Scientist: The target is a DUF3553 domain-containing protein from Crateriforma, or possibly one domain of it: MNSHVAPRHFSVGDRLVDPERPKWGTGVVVRDSSAARSPTVGQRLDVEWEHRGLTTVLTATRNLKPLDA

The starting minibinder is: HDDAEVRRTFADVYAAEDYAEFFDNFYVLIEAIVANGIETPTAREMERVFDEFMRKLQAGEATEAVKREYRDRILALVEKARPEVERAMAARN

Co-folded model of the target and the binder:
Amino acid sequence: MNSHVAPRHFSVGDRLVDPERPKWGTGVVVRDSSAARSPTVGQRLDVEWEHRGLTTVLTATRNLKPLDA
Amino acid sequence: HDDAEVRRTFADVYAAEDYAEFFDNFYVLIEAIVANGIETPTAREMERVFDEFMRKLQAGEATEAVKREYRDRILALVEKARPEVERAMAARN
Repeated sequence: MNSHVAPRHFSVGDRLVDPERPKWGTGVVVRDSSAARSPTVGQRLDVEWEHRGLTTVLTATRNLKPLDA
Repeated sequence: HDDAEVRRTFADVYAAEDYAEFFDNFYVLIEAIVANGIETPTAREMERVFDEFMRKLQAGEATEAVKREYRDRILALVEKARPEVERAMAARN
């Protein structure tokens, strides 16, 4: 989690994985609920995971990877 | 006002499985409190502590020891905030 790189941007409908949580399976971005109040968090995304269900994640705290890039 | 959302975001902080999920869920809790118009000294401190941690993370300074330190500080704040927030919600209903 030591990162100096700007978080990757995702859009609603994108498919992604979290390499540090392989048991969650593939996620689909169902909503971008980002607010302008805290730019240090990147995006605030609601992601529906195959094996975890709906979670809210911040892109600045995670190394999310796109599947259809 | 959405009291159920606030209570759910508290529960999510406790249920987090690792540090990244914990810090994400703490931010979501802060936003739920703010979106519901709840203002307490503890909630303001939660915002300050989260911003402090994120600055360390962006600077590449969030070692495992730093993450543990902030998690412990944040858990104490969440426990202190819970009755304040419940009282504020009750006073509005």

Every structure here, and every gain, loss or tie, is a computed estimate rather than a measurement.

Take D24Y. In binder helix 2, D24 rests against target V57 and L58, hydrogen-bonds to T61 and the L58 backbone, and forms a salt bridge with R62. Is the replacement harmful or helpful?

Colleague: Very harmful, by the prediction. The variant has no reliable docked pose. A bulky, neutral tyrosine probably cannot reproduce the close polar contacts of a small carboxylate.

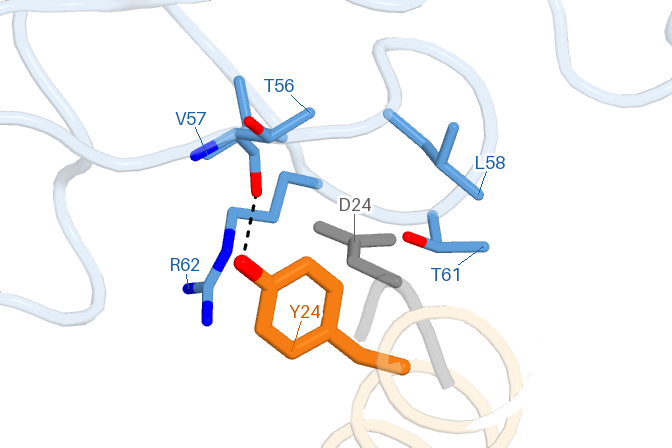
D24Y beside target V57, L58, T61 and R62, with the old side chain gray, the new one orange and target residues blue. Each close-up shows one of several predicted models, with close polar atoms joined by dashes; the text follows the consensus of the predictions, so the two can differ.

Scientist: A20, also in helix 2, only grazes target R21, T61 and R62. Which binds more strongly, A20D or the starting design?

Colleague: The variant is predicted to be stronger and becomes the current lead. D20 lies against target R21 and R62 and forms a salt bridge with R21. Binder E17 also gains contact with target R52, while binder E47 loses its bridge to target R37. Placing an acid beside these arginines seems to outweigh any repulsion from nearby target E20.

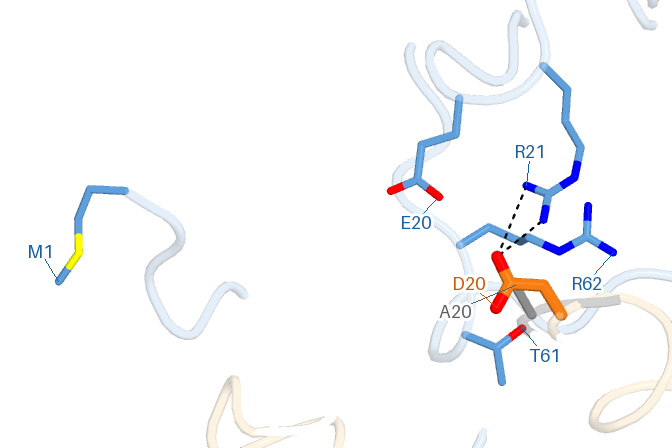
A20D with target E20, R21, T61 and R62.

Scientist: Next door, binder E21 forms a salt bridge with target R52. How does E21D change affinity?

Colleague: It is expected to lower it, so E21 stays. D21 pairs with target R62 instead, and binder E17 loses its contact with R52. The charge is the same, so the shorter reach may be the problem.

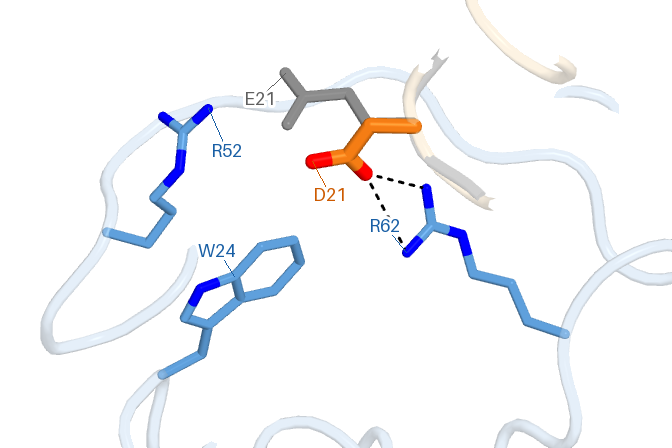
E21D with target W24, R52 and R62.

Scientist: And after E21R, at that same partner of target R52, does the binder bind more or less avidly?

Colleague: Far less avidly in the model, which finds no convincing way to dock it. A positive charge is probably unwelcome so near target R21, R52 and R62.

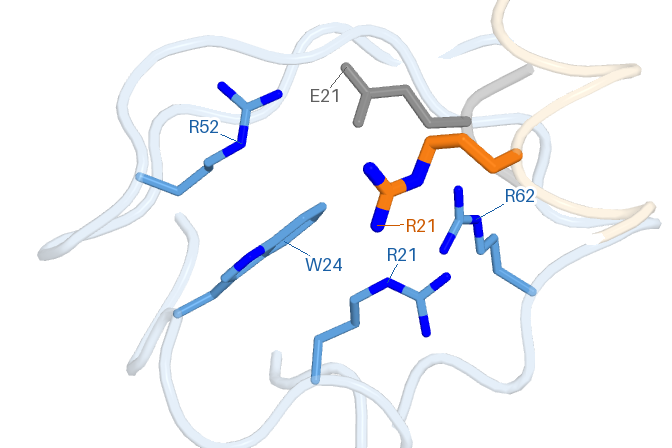
E21R with target R21, W24, R52 and R62.

Scientist: In binder helix 3, Q58 brushes target H4, P39 and T40. Does Q58E retain, exceed or fall short of the current lead's binding?

Colleague: It retains the predicted binding, and the lead keeps Q58. E58 only skims target T40. Neither long side chain engages much, which may be why the added charge matters little.

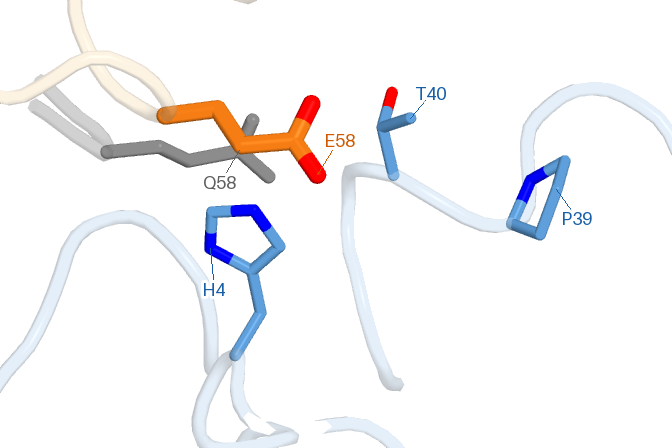
Q58E with target H4, P39 and T40.

Scientist: Q58N shortens that same glutamine, loosely placed by target H4, P39 and T40. Is it harmful or helpful to the complex?

Colleague: Helpful, according to the prediction, and it joins A20D in the current lead. N58 hydrogen-bonds to the backbone of target T40, and binder D24 gains packing against target T61. The shorter side chain seems to hold its amide at a suitable distance from that backbone.

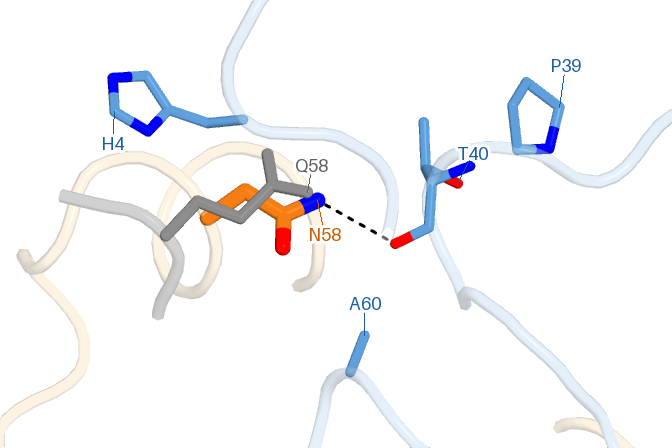
Q58N with target H4, P39, T40 and A60.

Scientist: M54, a turn earlier in helix 3, nestles against target T40, V41 and T61. How does M54R rank against the current lead?

Colleague: The lead is predicted to bind far more strongly. No dependable pose emerges for the variant. Methionine fits against the methyl groups of valine and threonine, where arginine would probably have to bury a large, charged tip.

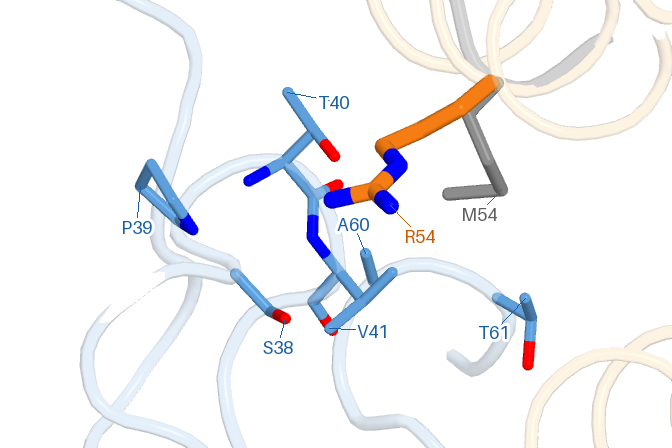
M54R laid onto the earlier design's pose, with target T40, V41, A60 and T61.

Scientist: F50, in the same binder helix, leans on target V41. What does F50Y do to affinity?

Colleague: It lowers the computed affinity sharply. Y50 still meets V41, but binder M54 loses its contact there, D24 loses its packing on target T61, and N58 loses its hydrogen bond to target T40. The extra hydroxyl may disturb how the surrounding side chains settle.

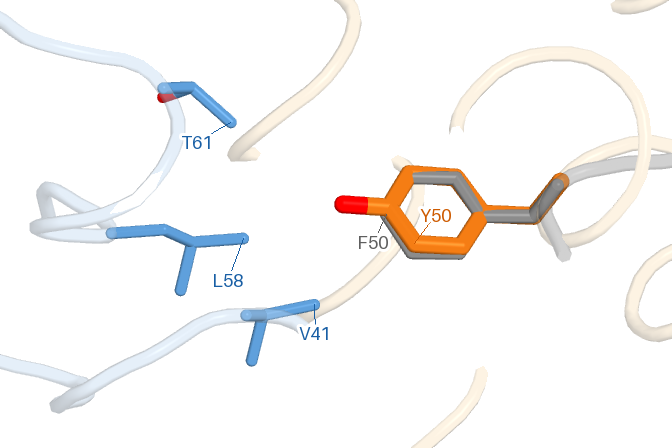
F50Y with target V41, L58 and T61.

Scientist: F50I puts a branched aliphatic side chain in place of that ring against target V41. More avid binding, or less?

Colleague: Much less, the prediction says, so F50 stays. I50 makes no lasting contact with the target and is probably too short to reach V41. With the tyrosine result, this suggests the site needs both the reach and the nonpolar edge of phenylalanine.

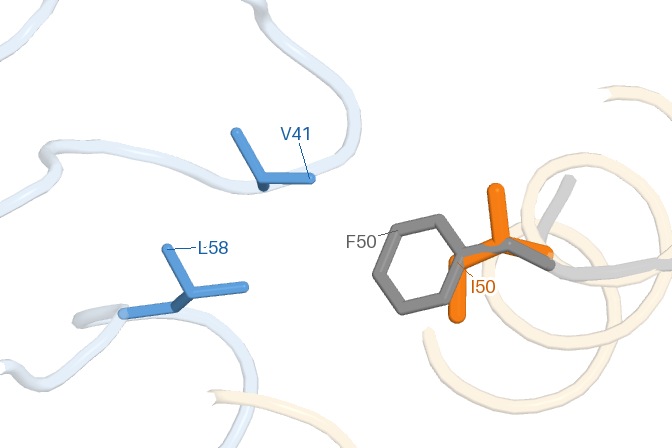
F50I with target V41 and L58.

Scientist: Binder D18 sits in a loop and forms a salt bridge with target R21. Does D18E match the current lead, exceed it or fall short?

Colleague: It exceeds it in predicted binding and is carried forward with A20D and Q58N. E18 hardly reaches target R21, while binder D20 gains a bridge to target R62 and moves near the like-charged target D18. Binder E17 and E21 lose bridges to target R52, and D24 loses its packing on target T61. The shift of D20 may help, but these mixed changes do not clearly explain the gain.

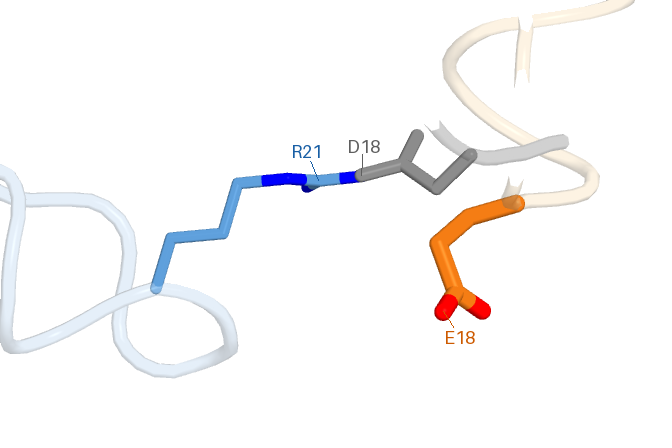
D18E with target R21.

Scientist: V34, in binder helix 2, makes only glancing contact with target R37. Does V34S harm or help?

Colleague: Neither; the prediction is roughly neutral, and V34 stays. S34 is just as loosely associated with R37. The position seems too peripheral for this change in polarity to matter.

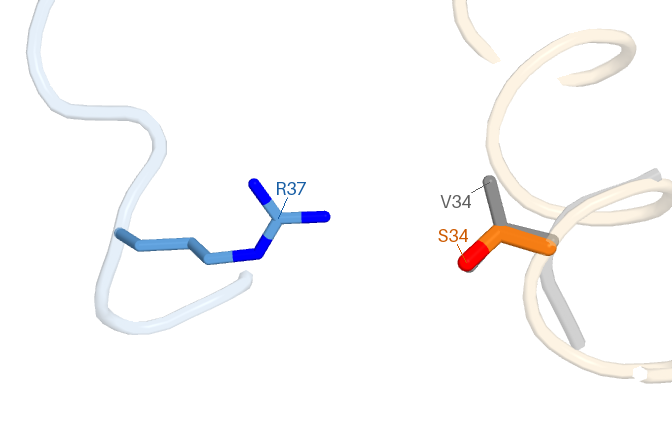
V34S with target R37.

Scientist: Binder N58 hydrogen-bonds to the backbone of target T40. Between N58E and the current lead, which binds more strongly?

Colleague: The lead does, in the model. E58 merely brushes target H4 and T40, and the hydrogen bond is gone. Glutamate was a fair substitute for glutamine, which also lacked that bond, but here it presumably gives up what asparagine gained.

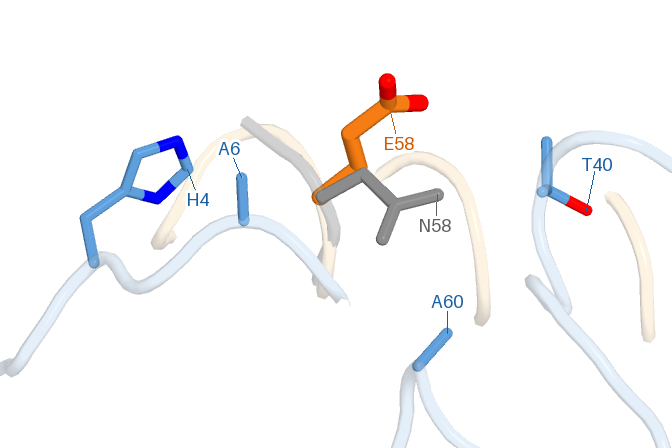
N58E with target H4, T40 and A60.

Scientist: D24G removes the binder side chain that contacts target V57, L58, T61 and R62. How does affinity respond?

Colleague: It is predicted to fall steeply, with no trustworthy pose. Glycine offers no carboxylate for the hydrogen bonds or salt bridge, and it may loosen the helix too. Since large and small replacements both fare badly, aspartate's own contacts look essential.

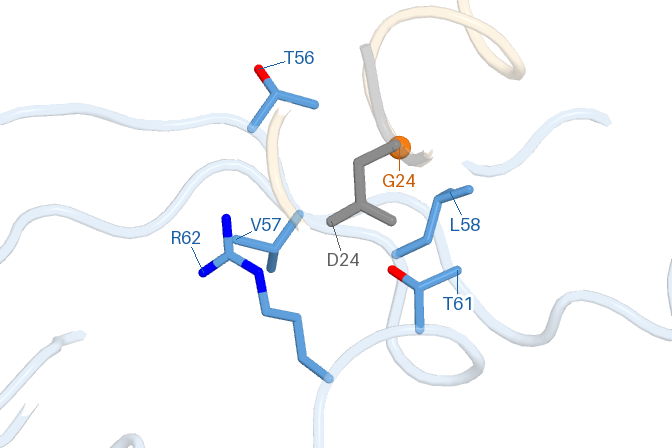
D24G with target V57, L58, T61 and R62.

Scientist: Binder D20 now bridges target R21 and R62, lies against T61 and R62, and sits near target D18. After D20N, is binding more or less avid?

Colleague: Far less avid, as computed. N20 hydrogen-bonds to target E20 and the T61 backbone, but the salt bridges vanish. Binder E18 and E21 pick up bridges to target R21 and R52, respectively, while binder M54 loses contact with target T40. Asparagine is nearly the same shape as aspartate, so the charge is probably what counts here.

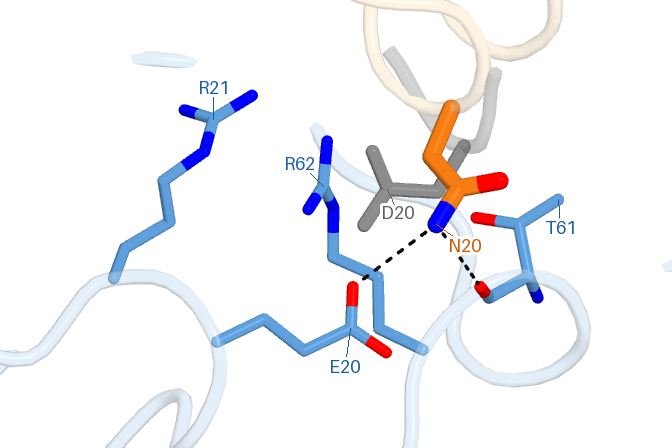
D20N with target E20, R21, T61 and R62.

Scientist: Y27, in binder helix 2, hydrogen-bonds to target S38 and lies against S38, V41 and L58. Does Y27K retain, exceed or fall short of the lead's binding?

Colleague: It falls far short in the prediction, and its placement on the target is uncertain. Lysine lacks the broad ring that covers V41 and L58, and it may also be repelled by target R37 and R44.

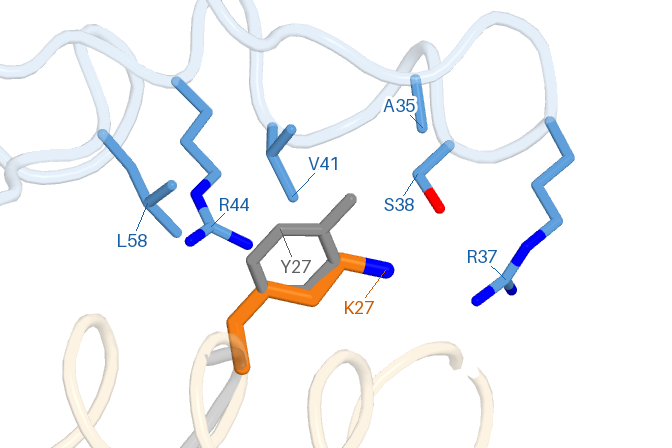
Y27K laid onto the earlier design's pose, with target R37, S38, V41, R44 and L58.

Scientist: In the current lead, binder E21 only skirts target R21 and R62. Is E21Y harmful or helpful?

Colleague: It is predicted to be very harmful. Y21 hydrogen-bonds to target D18 and packs against W24, V57 and R62, but binder D20 loses its packing and salt bridge with R62. The ring may crowd out that more valuable pairing, so new contacts need not mean a better design.

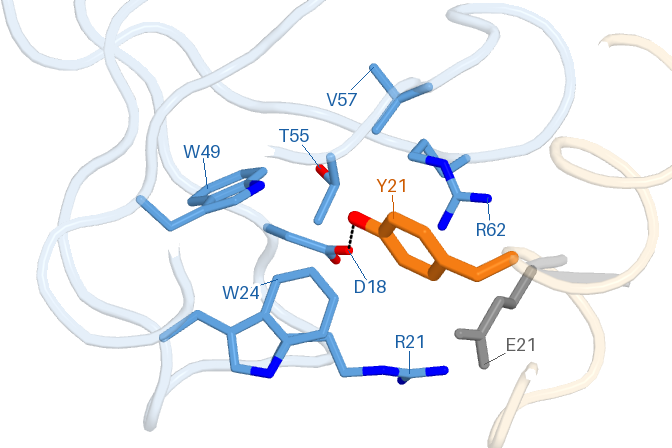
E21Y with target D18, R21, W24, V57 and R62.

Scientist: Return to binder M54, against target T40, V41 and T61. Which binds more strongly, M54F or the current lead?

Colleague: The lead, by a wide predicted margin. The variant yields no credible pose. Phenylalanine is nonpolar but rigid and broad, so together with the arginine result this suggests a snug site that suits a slim, flexible, uncharged side chain.

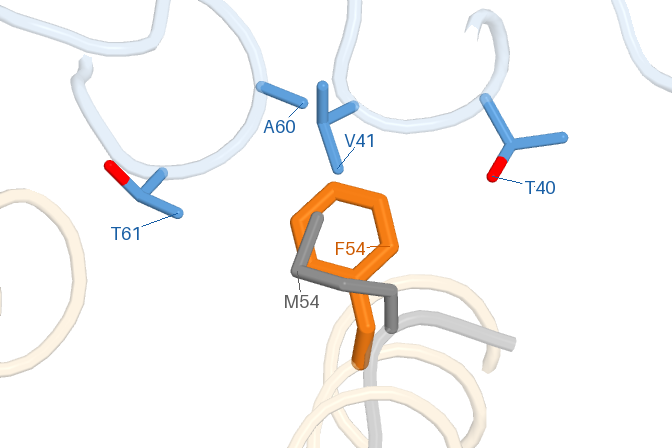
M54F with target T40, V41, A60 and T61.

Scientist: Binder E47, in helix 3, began with a bridge to target R37 but now has no persistent target contact. How does E47R change affinity?

Colleague: The modelled affinity is about unchanged, and E47 stays. R47 does not engage the target either, which probably explains why reversing the charge costs so little.

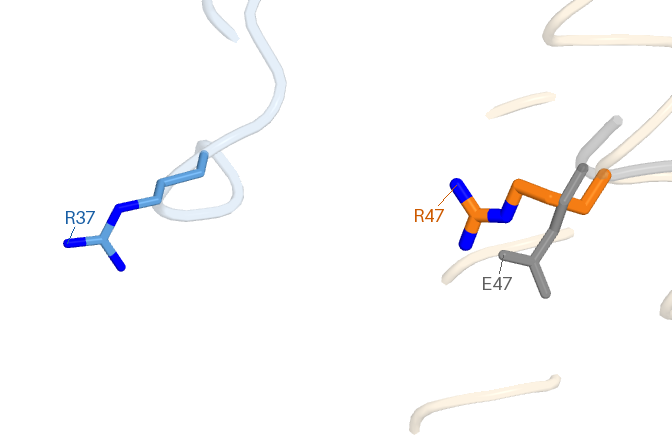
E47R with target R37.

Scientist: E18, in the binder loop, is only just in touch with target R21. After E18M, is binding more or less avid?

Colleague: Apparently neither; predicted binding holds level, and the lead keeps E18. M18 rests against target R21. A charge seems unnecessary here, and the longer reach shared by glutamate and methionine may matter more.

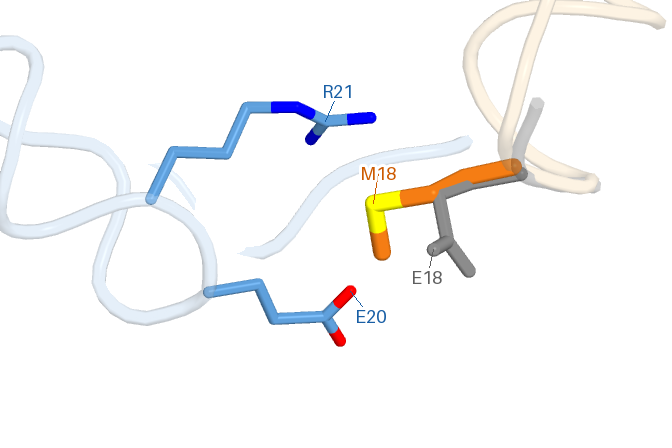
E18M with target E20 and R21.

Scientist: Which design is best overall?

Colleague: The one carrying D18E+A20D+Q58N. It is predicted to bind far better than the starting design, with a confidently modelled interface: HDDAEVRRTFADVYAAEEYDEFFDNFYVLIEAIVANGIETPTAREMERVFDEFMRKLNAGEATEAVKREYRDRILALVEKARPEVERAMAARN

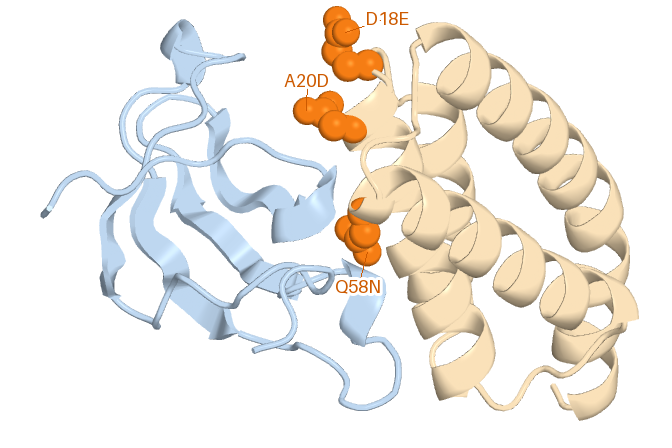
The whole final complex, with the target pale blue, the binder pale orange and side chains that differ from the start as orange spheres.

Scientist: So what does this target want from a binder?

Colleague: The predictions favor short acids on helix 2. Binder D20 pairs with target R21 and R62, while D24 ties together target L58, T61 and R62. Beside them, they favor closely fitted packing around target V41, from binder Y27, F50 and M54, with Y27 also hydrogen-bonding to target S38. At binder position 58, the short amide of asparagine suits the backbone of target T40.

Binder V28 against target R44 and T56, E31 paired with target R37 and R44, and L57 against target T61 complete the modelled interface, though no variant tests them. On the binder's margins, position 21 does best with glutamate, position 18 prefers glutamate or methionine to aspartate, and positions 34 and 47 tolerate the replacements tried.

The predictions argue against removing the acid at binder position 20 or 24, placing a positive charge at 21, 27 or 54, and putting an aromatic ring at 21, 24 or 54. They also disfavor reshaping F50, even by adding a hydroxyl.